Target, sensory transduction protein regX3 from Bacillota: MKELLSRVNALIRRAYGQTEDKQLSFGGIVINTATRTVTRNGEKVMLAQREFDLLVYLCRNRNTAIPKEKLLSEVWGAFSEVEPSTLTVHIRWLREKLEDDPASPKYIKTVWRLGYMLEVDE

Starting nanobody, numbered sequentially along the chain: EVQLVESGGGLVQAGGSLGLSCSASGLISDINNIGWYRQAPGKQREFVARILIIDLTKYADTVKGRFTISRDNAKNTVYLQMNSLKPEDTAVYYCSSKAIDSPQYWGQGTLVTVSS

Predicted complex (target, then binder):
């Protein structure tokens, strides 16, 4: 019994260690991937599940333009029947919650004819 | 894994021109963003220019109108043409690449010295 529990704990540590970017941040925005929480300038920001998943994927691939089809498959799943407009709406919601000016975003950029990019000056 | 090799650095007089190149090799099929950064002695590395897979370019304000980034996909090479060089452009210039779901790769750098 103790040996089984030890094996389970080791597998849990490996899974979390392999997939965990514990904390991501940009422009006063802090994302805790373990607790699924986001703060903006210290204030908690409430994101729906897919908004959070989309933000994390963009942030893990910052400064990389990601095609719309790739975003749809990675965030909603390869076999989901989600319309492309669902992605567009979620991007708009993220901008409304996280950008100073959603109409002229500083971070969550549209890359015309390709998709979206979280662009952060380095 | 991607390997990046910069070349073309050297000494040039202010007002002059210099062309840098960055050759990419290895697992390069999905390179999405490739660009140039520079670091002067004692300063933090700063962005210079980048070009996306769809040839969309971006430049730092300090180099707009003087520098041009371009690419040759057949040679897996990205170029930085630097015109109207100033002593403030003196730095080690680094090439960098990024693909989706991959780490960022860096070259070893090439020194550009602009004398007054």
């Amino acid at each position: 019994m103790k040996e089984l529990l030890s094996r389970v704990n080791a597998l849990i540590r490996r899974a979390y260690g392999q997939t965990e970017d514990k904390q991501l941040s940009f422009g006063g925005i802090v994302i805790n991937t373990a607790t699924r929480t986001v703060t903006r300038n210290g204030e908690k920001v409430m994101l729906a599940q897919r908004e959070f998943d989309l933000l994390v994927y963009l942030c893990r691939n910052r400064n990389t333009a990601i095609p719309k089809e790739k975003l749809l498959s990675e965030v909603w799943g390869a076999f989901s029947e989600v319309e492309p407009s669902t992605l567009t709406v979620h991007i708009r919601w993220l901008r409304e919650k996280l950008e100073d000016d959603p109409a002229s975003p500083k971070y969550i950029k549209t890359v015309w004819r390709l998709g979206y990019m979280l662009e952060v000056d380095e | 894994e991607v390997q990046l090799v910069e070349s073309g650095g050297g000494l040039v007089q202010a007002g002059g021109s210099l062309g840098l190149s960055c050759s990419a090799s290895g697992l390069i099929s999905d390179i999405n963003n490739i660009g140039w950064y520079r670091q002067a002695p004692g300063k933090q590395r700063e962005f210079v220019a980048r070009i996306l897979i769809i040839d969309l370019t971006k430049y730092a304000d300090t180099v707009k109108g003087r520098f041009t980034i371009s690419r040759d996909n057949a040679k897996n090479t990205v170029y930085l043409q630097m015109n109207s060089l100033k002593p403030e452009d003196t730095a080690v210039y680094y090439c960098s690449s990024k693909a989706i779901d991959s780490p960022q790769y860096w070259g070893q750098g090439t020194l550009v010295t602009v004398s007054s």

All structures and effects described here were predicted, and none was measured.

## Mutant 1: Arg50Asn

With Arg50Asn engineered into the binder, the target was predicted to find it a far looser partner. Arg50, in CDR2, had formed a salt bridge with target Glu119. Short, neutral asparagine could not replace that pairing, and no reliable binding arrangement emerged.

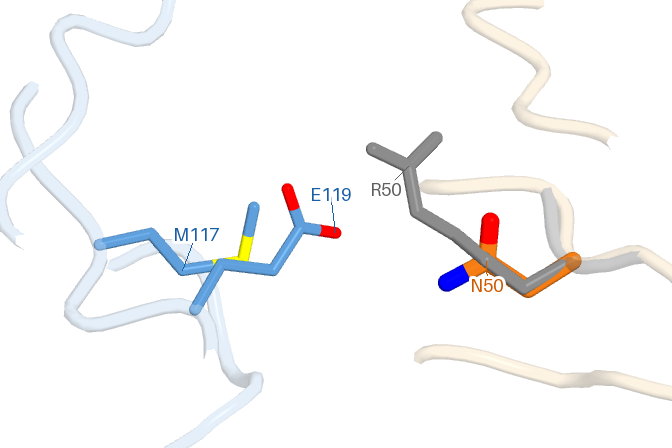
Arg50Asn, overlaid on the parent's pose near target Met117 and Glu119, with the old side chain gray, the new one orange and target residues blue. Throughout, dashed lines are the polar contacts of just the one model drawn; the text goes by what most predictions agree on, which may be fewer bonds.

## Mutant 2: Ile100Arg

Computed for Ile100Arg: much weaker binding than the parent's. In CDR3, Ile100 had rested against target Ile66. A long, charged side chain probably suited this hydrophobic spot poorly, although the mutant's placement was too uncertain to assign contacts.

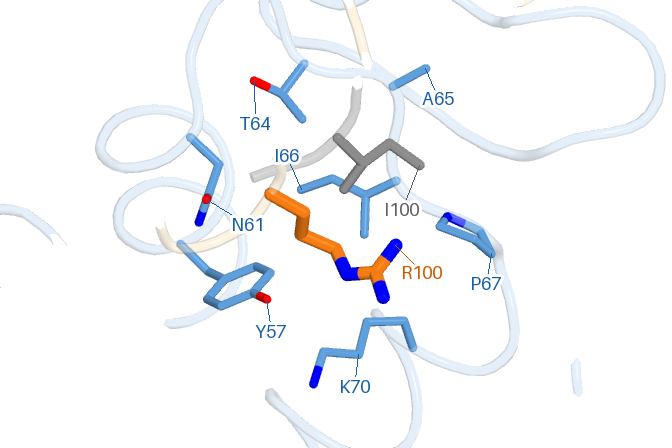
Ile100Arg near target Ile66, Pro67 and Lys70.

## Mutant 3: Ile100Gln

The Ile100Gln mutant was predicted to engage the target far less strongly than the parent. Glutamine lost the Ile66 contact and only grazed nearby target residues, including Thr64 and Pro67. Even an uncharged polar group seemed a poor replacement for isoleucine.

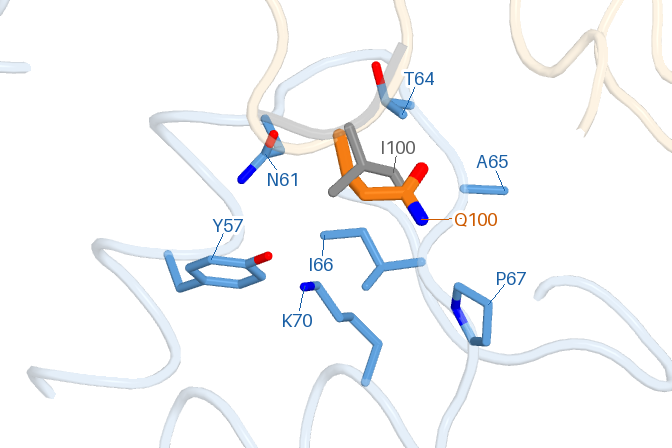
Ile100Gln near target Thr64, Ile66 and Pro67.

## Mutant 4: Lys58Arg

Lys58Arg made the binder a tighter predicted partner. In CDR2, lysine had paired with target Glu119 and Asp121; arginine kept only Glu119. However, binder Arg50 now reached target Asp121 and Asn63, and framework Phe47 met Asp121, while framework Tyr37 lost its hydrogen bond to target Glu122. The benefit may have come from this rearrangement around the acidic tail. This mutant became the parent.

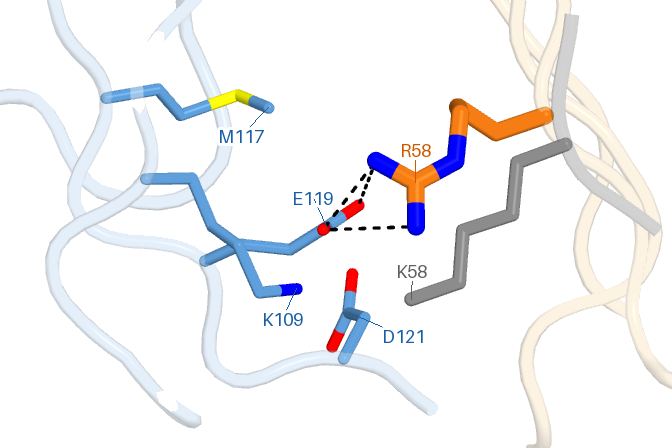
Lys58Arg near target Glu119 and Asp121.

## Mutant 5: Ile28Val+Asn33His

Computed for Ile28Val+Asn33His, both in CDR1: tighter binding. Neither residue at position 28 touched the target consistently. His33 kept asparagine's hydrogen bond to the target Asn63 backbone, and also lay against and hydrogen-bonded to Thr64. Among other shifts, binder Arg50 traded target Asp121 for Glu122, and binder Ile54 met target Val111. Histidine was the more plausible contributor, but neither substitution was tested alone. Both were carried forward.

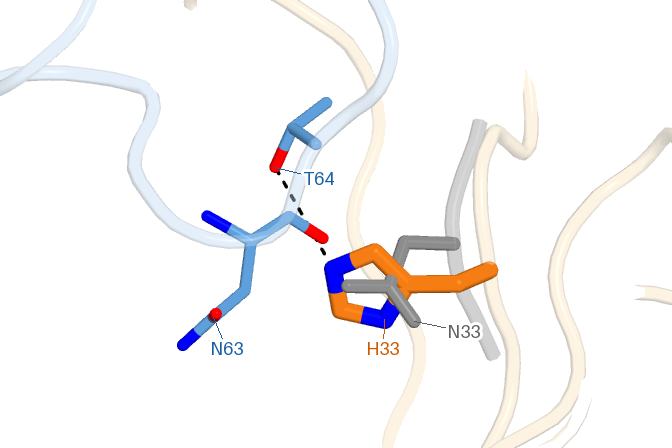
Asn33His beside target Asn63 and Thr64.

## Mutant 6: Arg50His

In the model, Arg50His engaged the target far less strongly than the parent. Arginine had contacted target Asn63 and paired with Glu122, whereas histidine merely brushed Asn63. Binder Leu52 also lost target Met117. Shorter and mostly neutral, histidine presumably lacked the reach and charge needed.

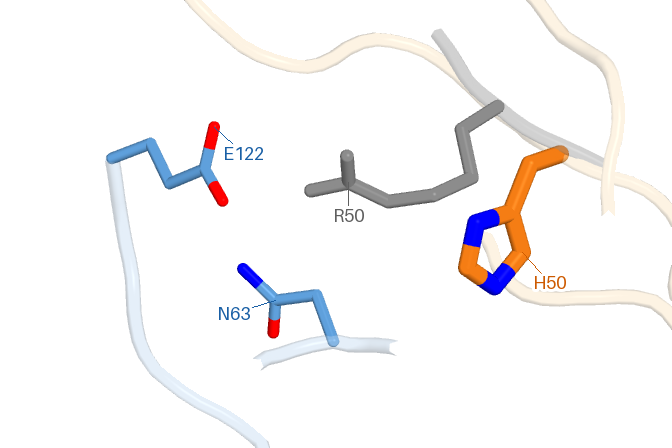
Arg50His near target Asn63 and Glu122.

## Mutant 7: Ile100Phe

The target was expected to find the Ile100Phe mutant a much looser partner. Phenylalanine kept target Ile66 and added Thr64, Pro67 and Lys70, but binder Leu52 and Ile54 lost their contacts with target Met117 and Val111. The bulky ring may have shifted the binder, gaining locally at the expense of CDR2.

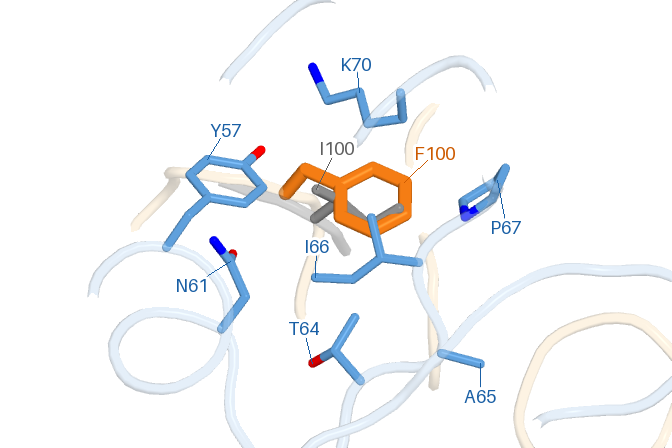
Ile100Phe among target Thr64, Ile66, Pro67 and Lys70.

## Mutant 8: Asp101Glu

Computed for Asp101Glu: weaker binding. In CDR3, aspartate had hydrogen-bonded to target Tyr57 and Asn61 and paired with Lys70, despite the like charge of nearby Glu74. Glutamate retained most of this but lost the side-chain bond to Asn61, suggesting that length mattered as well as charge. Binder Phe47 also lost target Glu122.

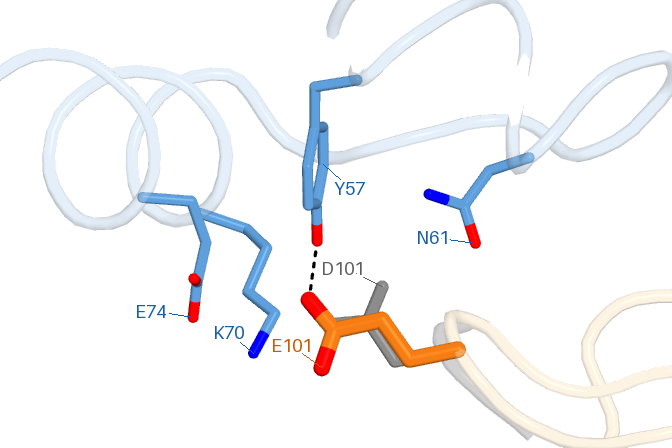
Asp101Glu among target Tyr57, Asn61, Lys70 and Glu74.

## Mutant 9: Asp101Ser

The Asp101Ser mutant was modelled as engaging the target less strongly than the parent. Only its backbone hydrogen bond to target Asn61 survived. Removing the charge near Glu74 apparently did not repay the loss of the Lys70 salt bridge and the side-chain hydrogen bonds.

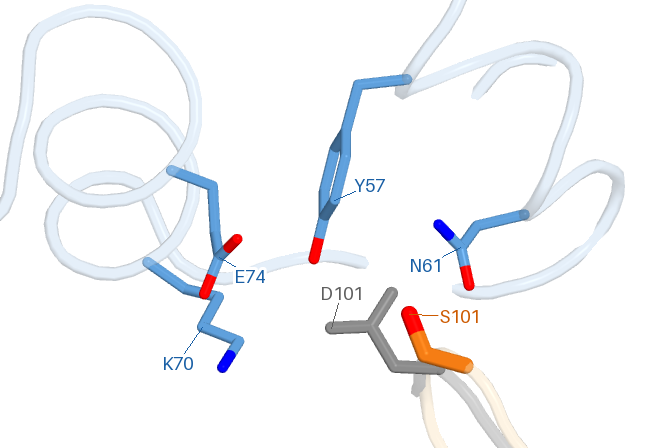
Asp101Ser near target Tyr57, Asn61, Lys70 and Glu74.

## Mutant 10: Ile100Ser

With Ile100Ser, the binder became a far looser predicted partner. The complex could not be modelled with confidence. Small, polar serine probably offered too little hydrophobic surface to cover target Ile66 as isoleucine had.

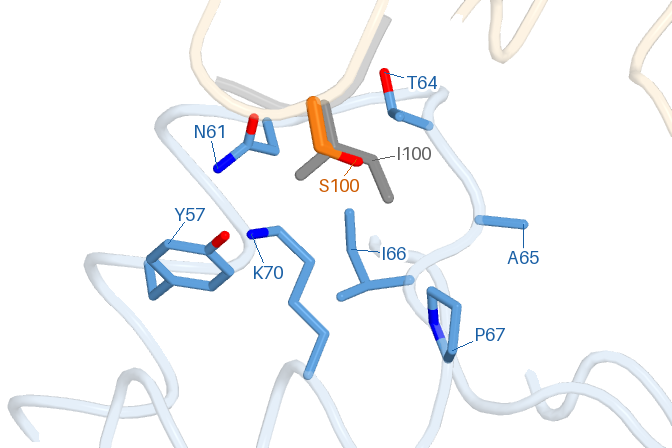
Ile100Ser near target Ala65, Ile66 and Pro67.

## Mutant 11: His33Gln+Arg58Lys

Computed for His33Gln+Arg58Lys: weaker binding. Glutamine held the target Asn63 backbone but lost Thr64. Lys58 still touched target Glu119 without forming a salt bridge, and binder Arg50 moved from Glu122 to that residue. Both substitutions gave up interactions, so their shares in the loss could not be separated.

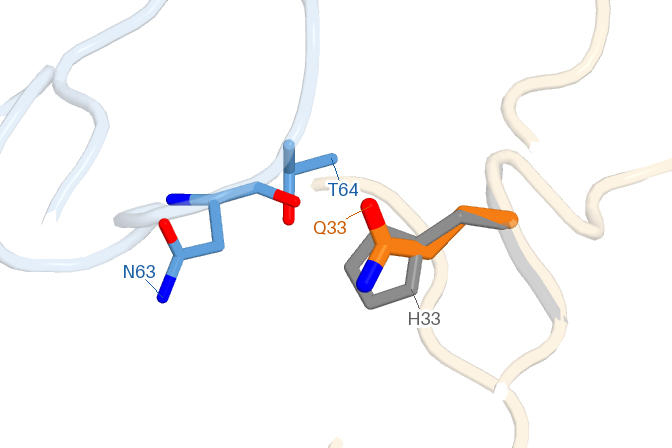
His33Gln beside target Asn63 and Thr64, with the parent overlaid on the new pose.

## Mutant 12: Ile54Glu+Asp101Glu

The Ile54Glu+Asp101Glu mutant was predicted to engage the target far less strongly than the parent. In CDR2, Glu54 lost isoleucine's contact with target Val111 and found no lasting replacement. Glu101 lacked both the side-chain bond to target Asn61 and the Lys70 salt bridge. Asp101Glu alone had cost less, suggesting that a charge beside the target's hydrophobic strand residues added to the penalty.

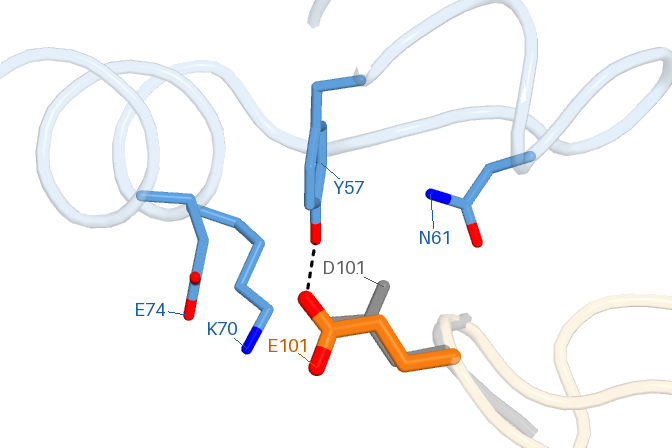
Asp101Glu near target Tyr57, Asn61, Lys70 and Glu74.

## Mutant 13: Leu52Thr

Engineering in Leu52Thr gave the target a much looser predicted partner. In CDR2, leucine had leaned on target Met117. Threonine, shorter and more polar, made no persistent contact, and binder Arg50 lost its salt bridge to target Glu122. The position appeared to need enough reach to meet the methionine.

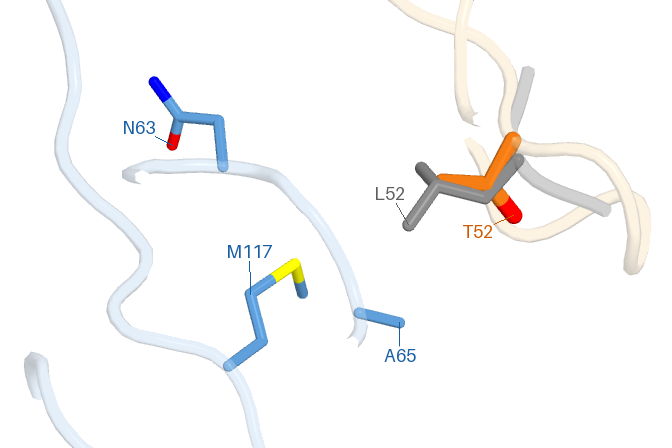
Leu52Thr near target Asn63, Ala65 and Met117.

## Mutant 14: Arg58Asn

Computed for Arg58Asn: weaker binding. Asparagine removed a like charge near target Lys109, but gave up the Glu119 salt bridge and only skimmed Glu119 and Met117. Binder Arg50 switched to Glu119, while Leu52 lost Met117. Arginine's length and charge seemed to outweigh any repulsion.

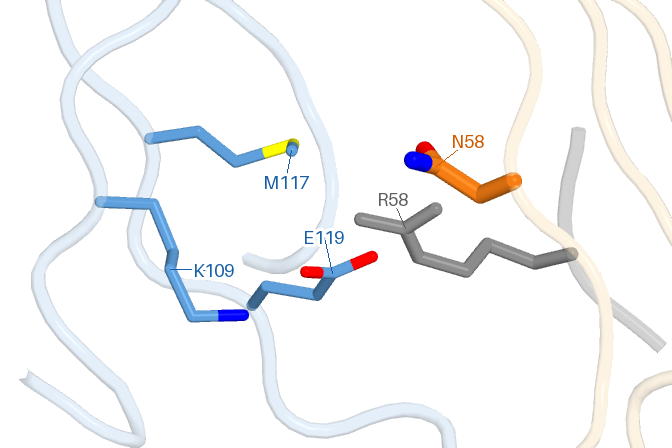
Arg58Asn near target Lys109, Met117 and Glu119.

## Mutant 15: Ile100Val

The Ile100Val mutant was predicted to engage the target about as strongly as the parent. Valine preserved the contact with target Ile66, suggesting that a compact, branched hydrocarbon side chain sufficed. With no clear gain, the parent kept isoleucine.

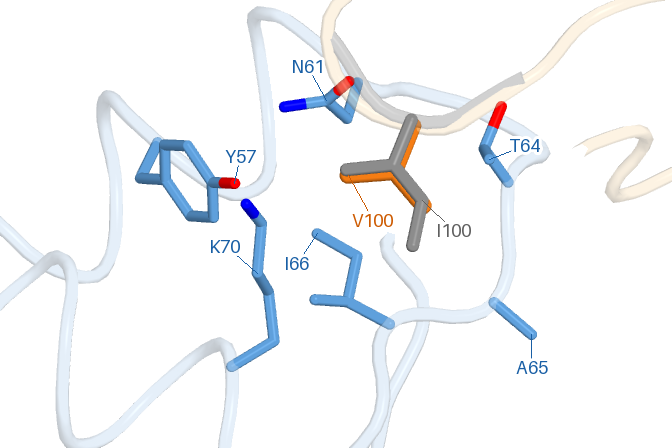
Ile100Val beside target Ile66, with the parent overlaid on the new pose.

## Mutant 16: Arg58Pro+Ile100Val

The target was expected to find Arg58Pro+Ile100Val a far looser partner. Val100 still met target Ile66, but Pro58 lost the salt bridge and scarcely reached Glu119. Since Ile100Val alone had been neutral, proline was the likely cause. Lacking a backbone amide hydrogen, it may also have disturbed the binder's strand.

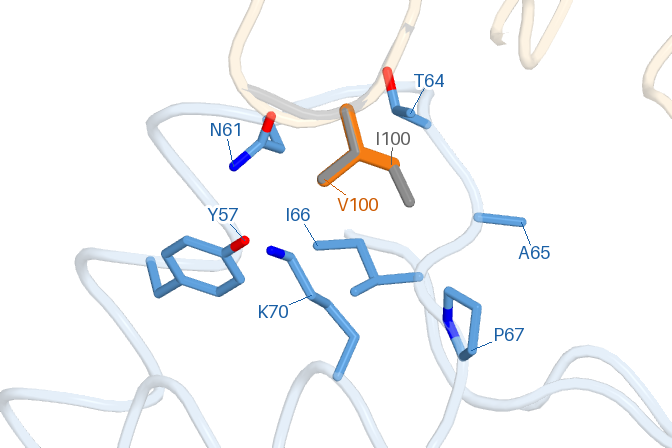
Ile100Val near target Ile66 and Pro67.

## Mutant 17: Arg50Ile+Ile100Trp

Computed for Arg50Ile+Ile100Trp: much weaker binding. No dependable arrangement of the complex was obtained. Isoleucine removed the charge that had paired with target Glu122, while tryptophan put a large ring beside target Ile66. Earlier mutants made both suspect, but neither was isolated.

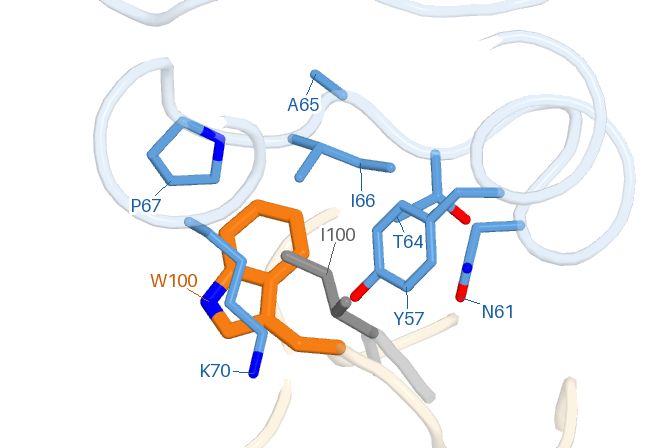
Ile100Trp near target Thr64, Ile66, Pro67 and Lys70.

## Mutant 18: Arg50Met

In the model, Arg50Met engaged the target far less strongly than the parent. Methionine hardly met target Asn63 and could not pair with Glu122. Binder His33 lost its hydrogen bond to target Thr64, and Leu52 lost Met117. A long, flexible side chain was apparently insufficient without arginine's charged tip.

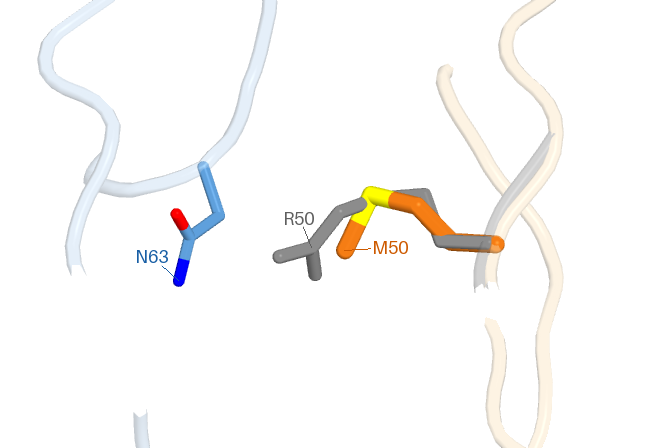
Arg50Met near target Asn63, with the parent overlaid on the new pose.

## Mutant 19: Leu52Tyr

With Leu52Tyr, the target was predicted to find the binder a tighter partner. Tyrosine kept leucine's contact with target Met117, extended across Asn63, Thr64 and Ala65, and hydrogen-bonded to the Asn63 backbone. Binder Lys98 gained a hydrogen bond to target Asn61, while Ile54 left Val111. The ring and hydroxyl seemed suited to spanning a hydrophobic strand residue and a polar loop. This substitution was kept.

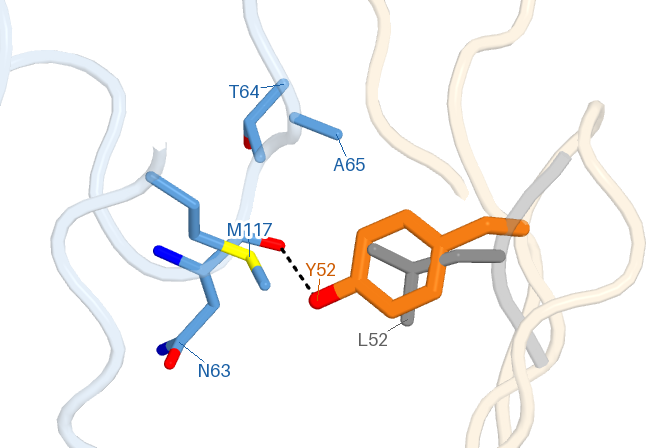
Leu52Tyr among target Asn63, Thr64, Ala65 and Met117.

## What the predictions favored

The best design carried Ile28Val+Asn33His+Leu52Tyr+Lys58Arg. It was predicted to bind far better than the starting nanobody, with a confidently modelled interface.

Its sequence: EVQLVESGGGLVQAGGSLGLSCSASGLVSDINHIGWYRQAPGKQREFVARIYIIDLTRYADTVKGRFTISRDNAKNTVYLQMNSLKPEDTAVYYCSSKAIDSPQYWGQGTLVTVSS

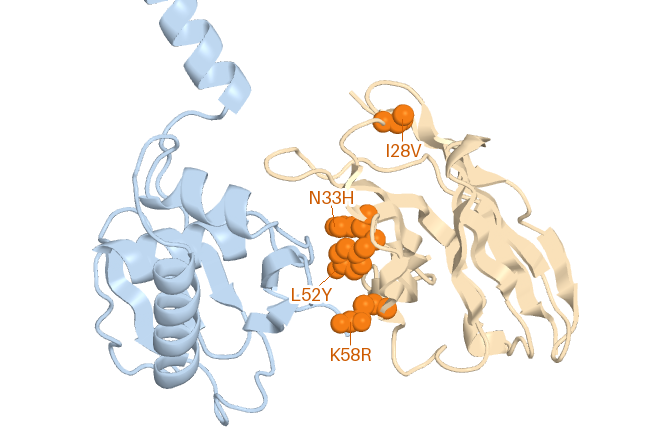
The final complex, with the target pale blue, the binder pale orange and side chains differing from the start as orange spheres.

At the target's acidic tail, the predictions favored arginine at binder positions 50 and 58, which finally paired with Asp121 and Glu119 respectively. Arg50 changed partners between models, but every replacement fared far worse.

Along the target loop from Asn63 to Ala65, they favored side chains combining surface contact with hydrogen bonding: binder Tyr52, which also covered target Met117, and probably His33, alongside the unaltered Asn32. Binder position 54 appeared to suit a hydrophobic residue facing target Val111 or Leu114.

In CDR3, they favored isoleucine or valine at position 100 against target Ile66, and aspartate at 101 to join target Tyr57, Asn61 and Lys70.

The changes to avoid were removing either arginine's charge, shortening residue 52, making residue 100 polar or aromatic, and lengthening or neutralizing Asp101. Extra local contacts did not ensure better predicted binding when contacts elsewhere were lost.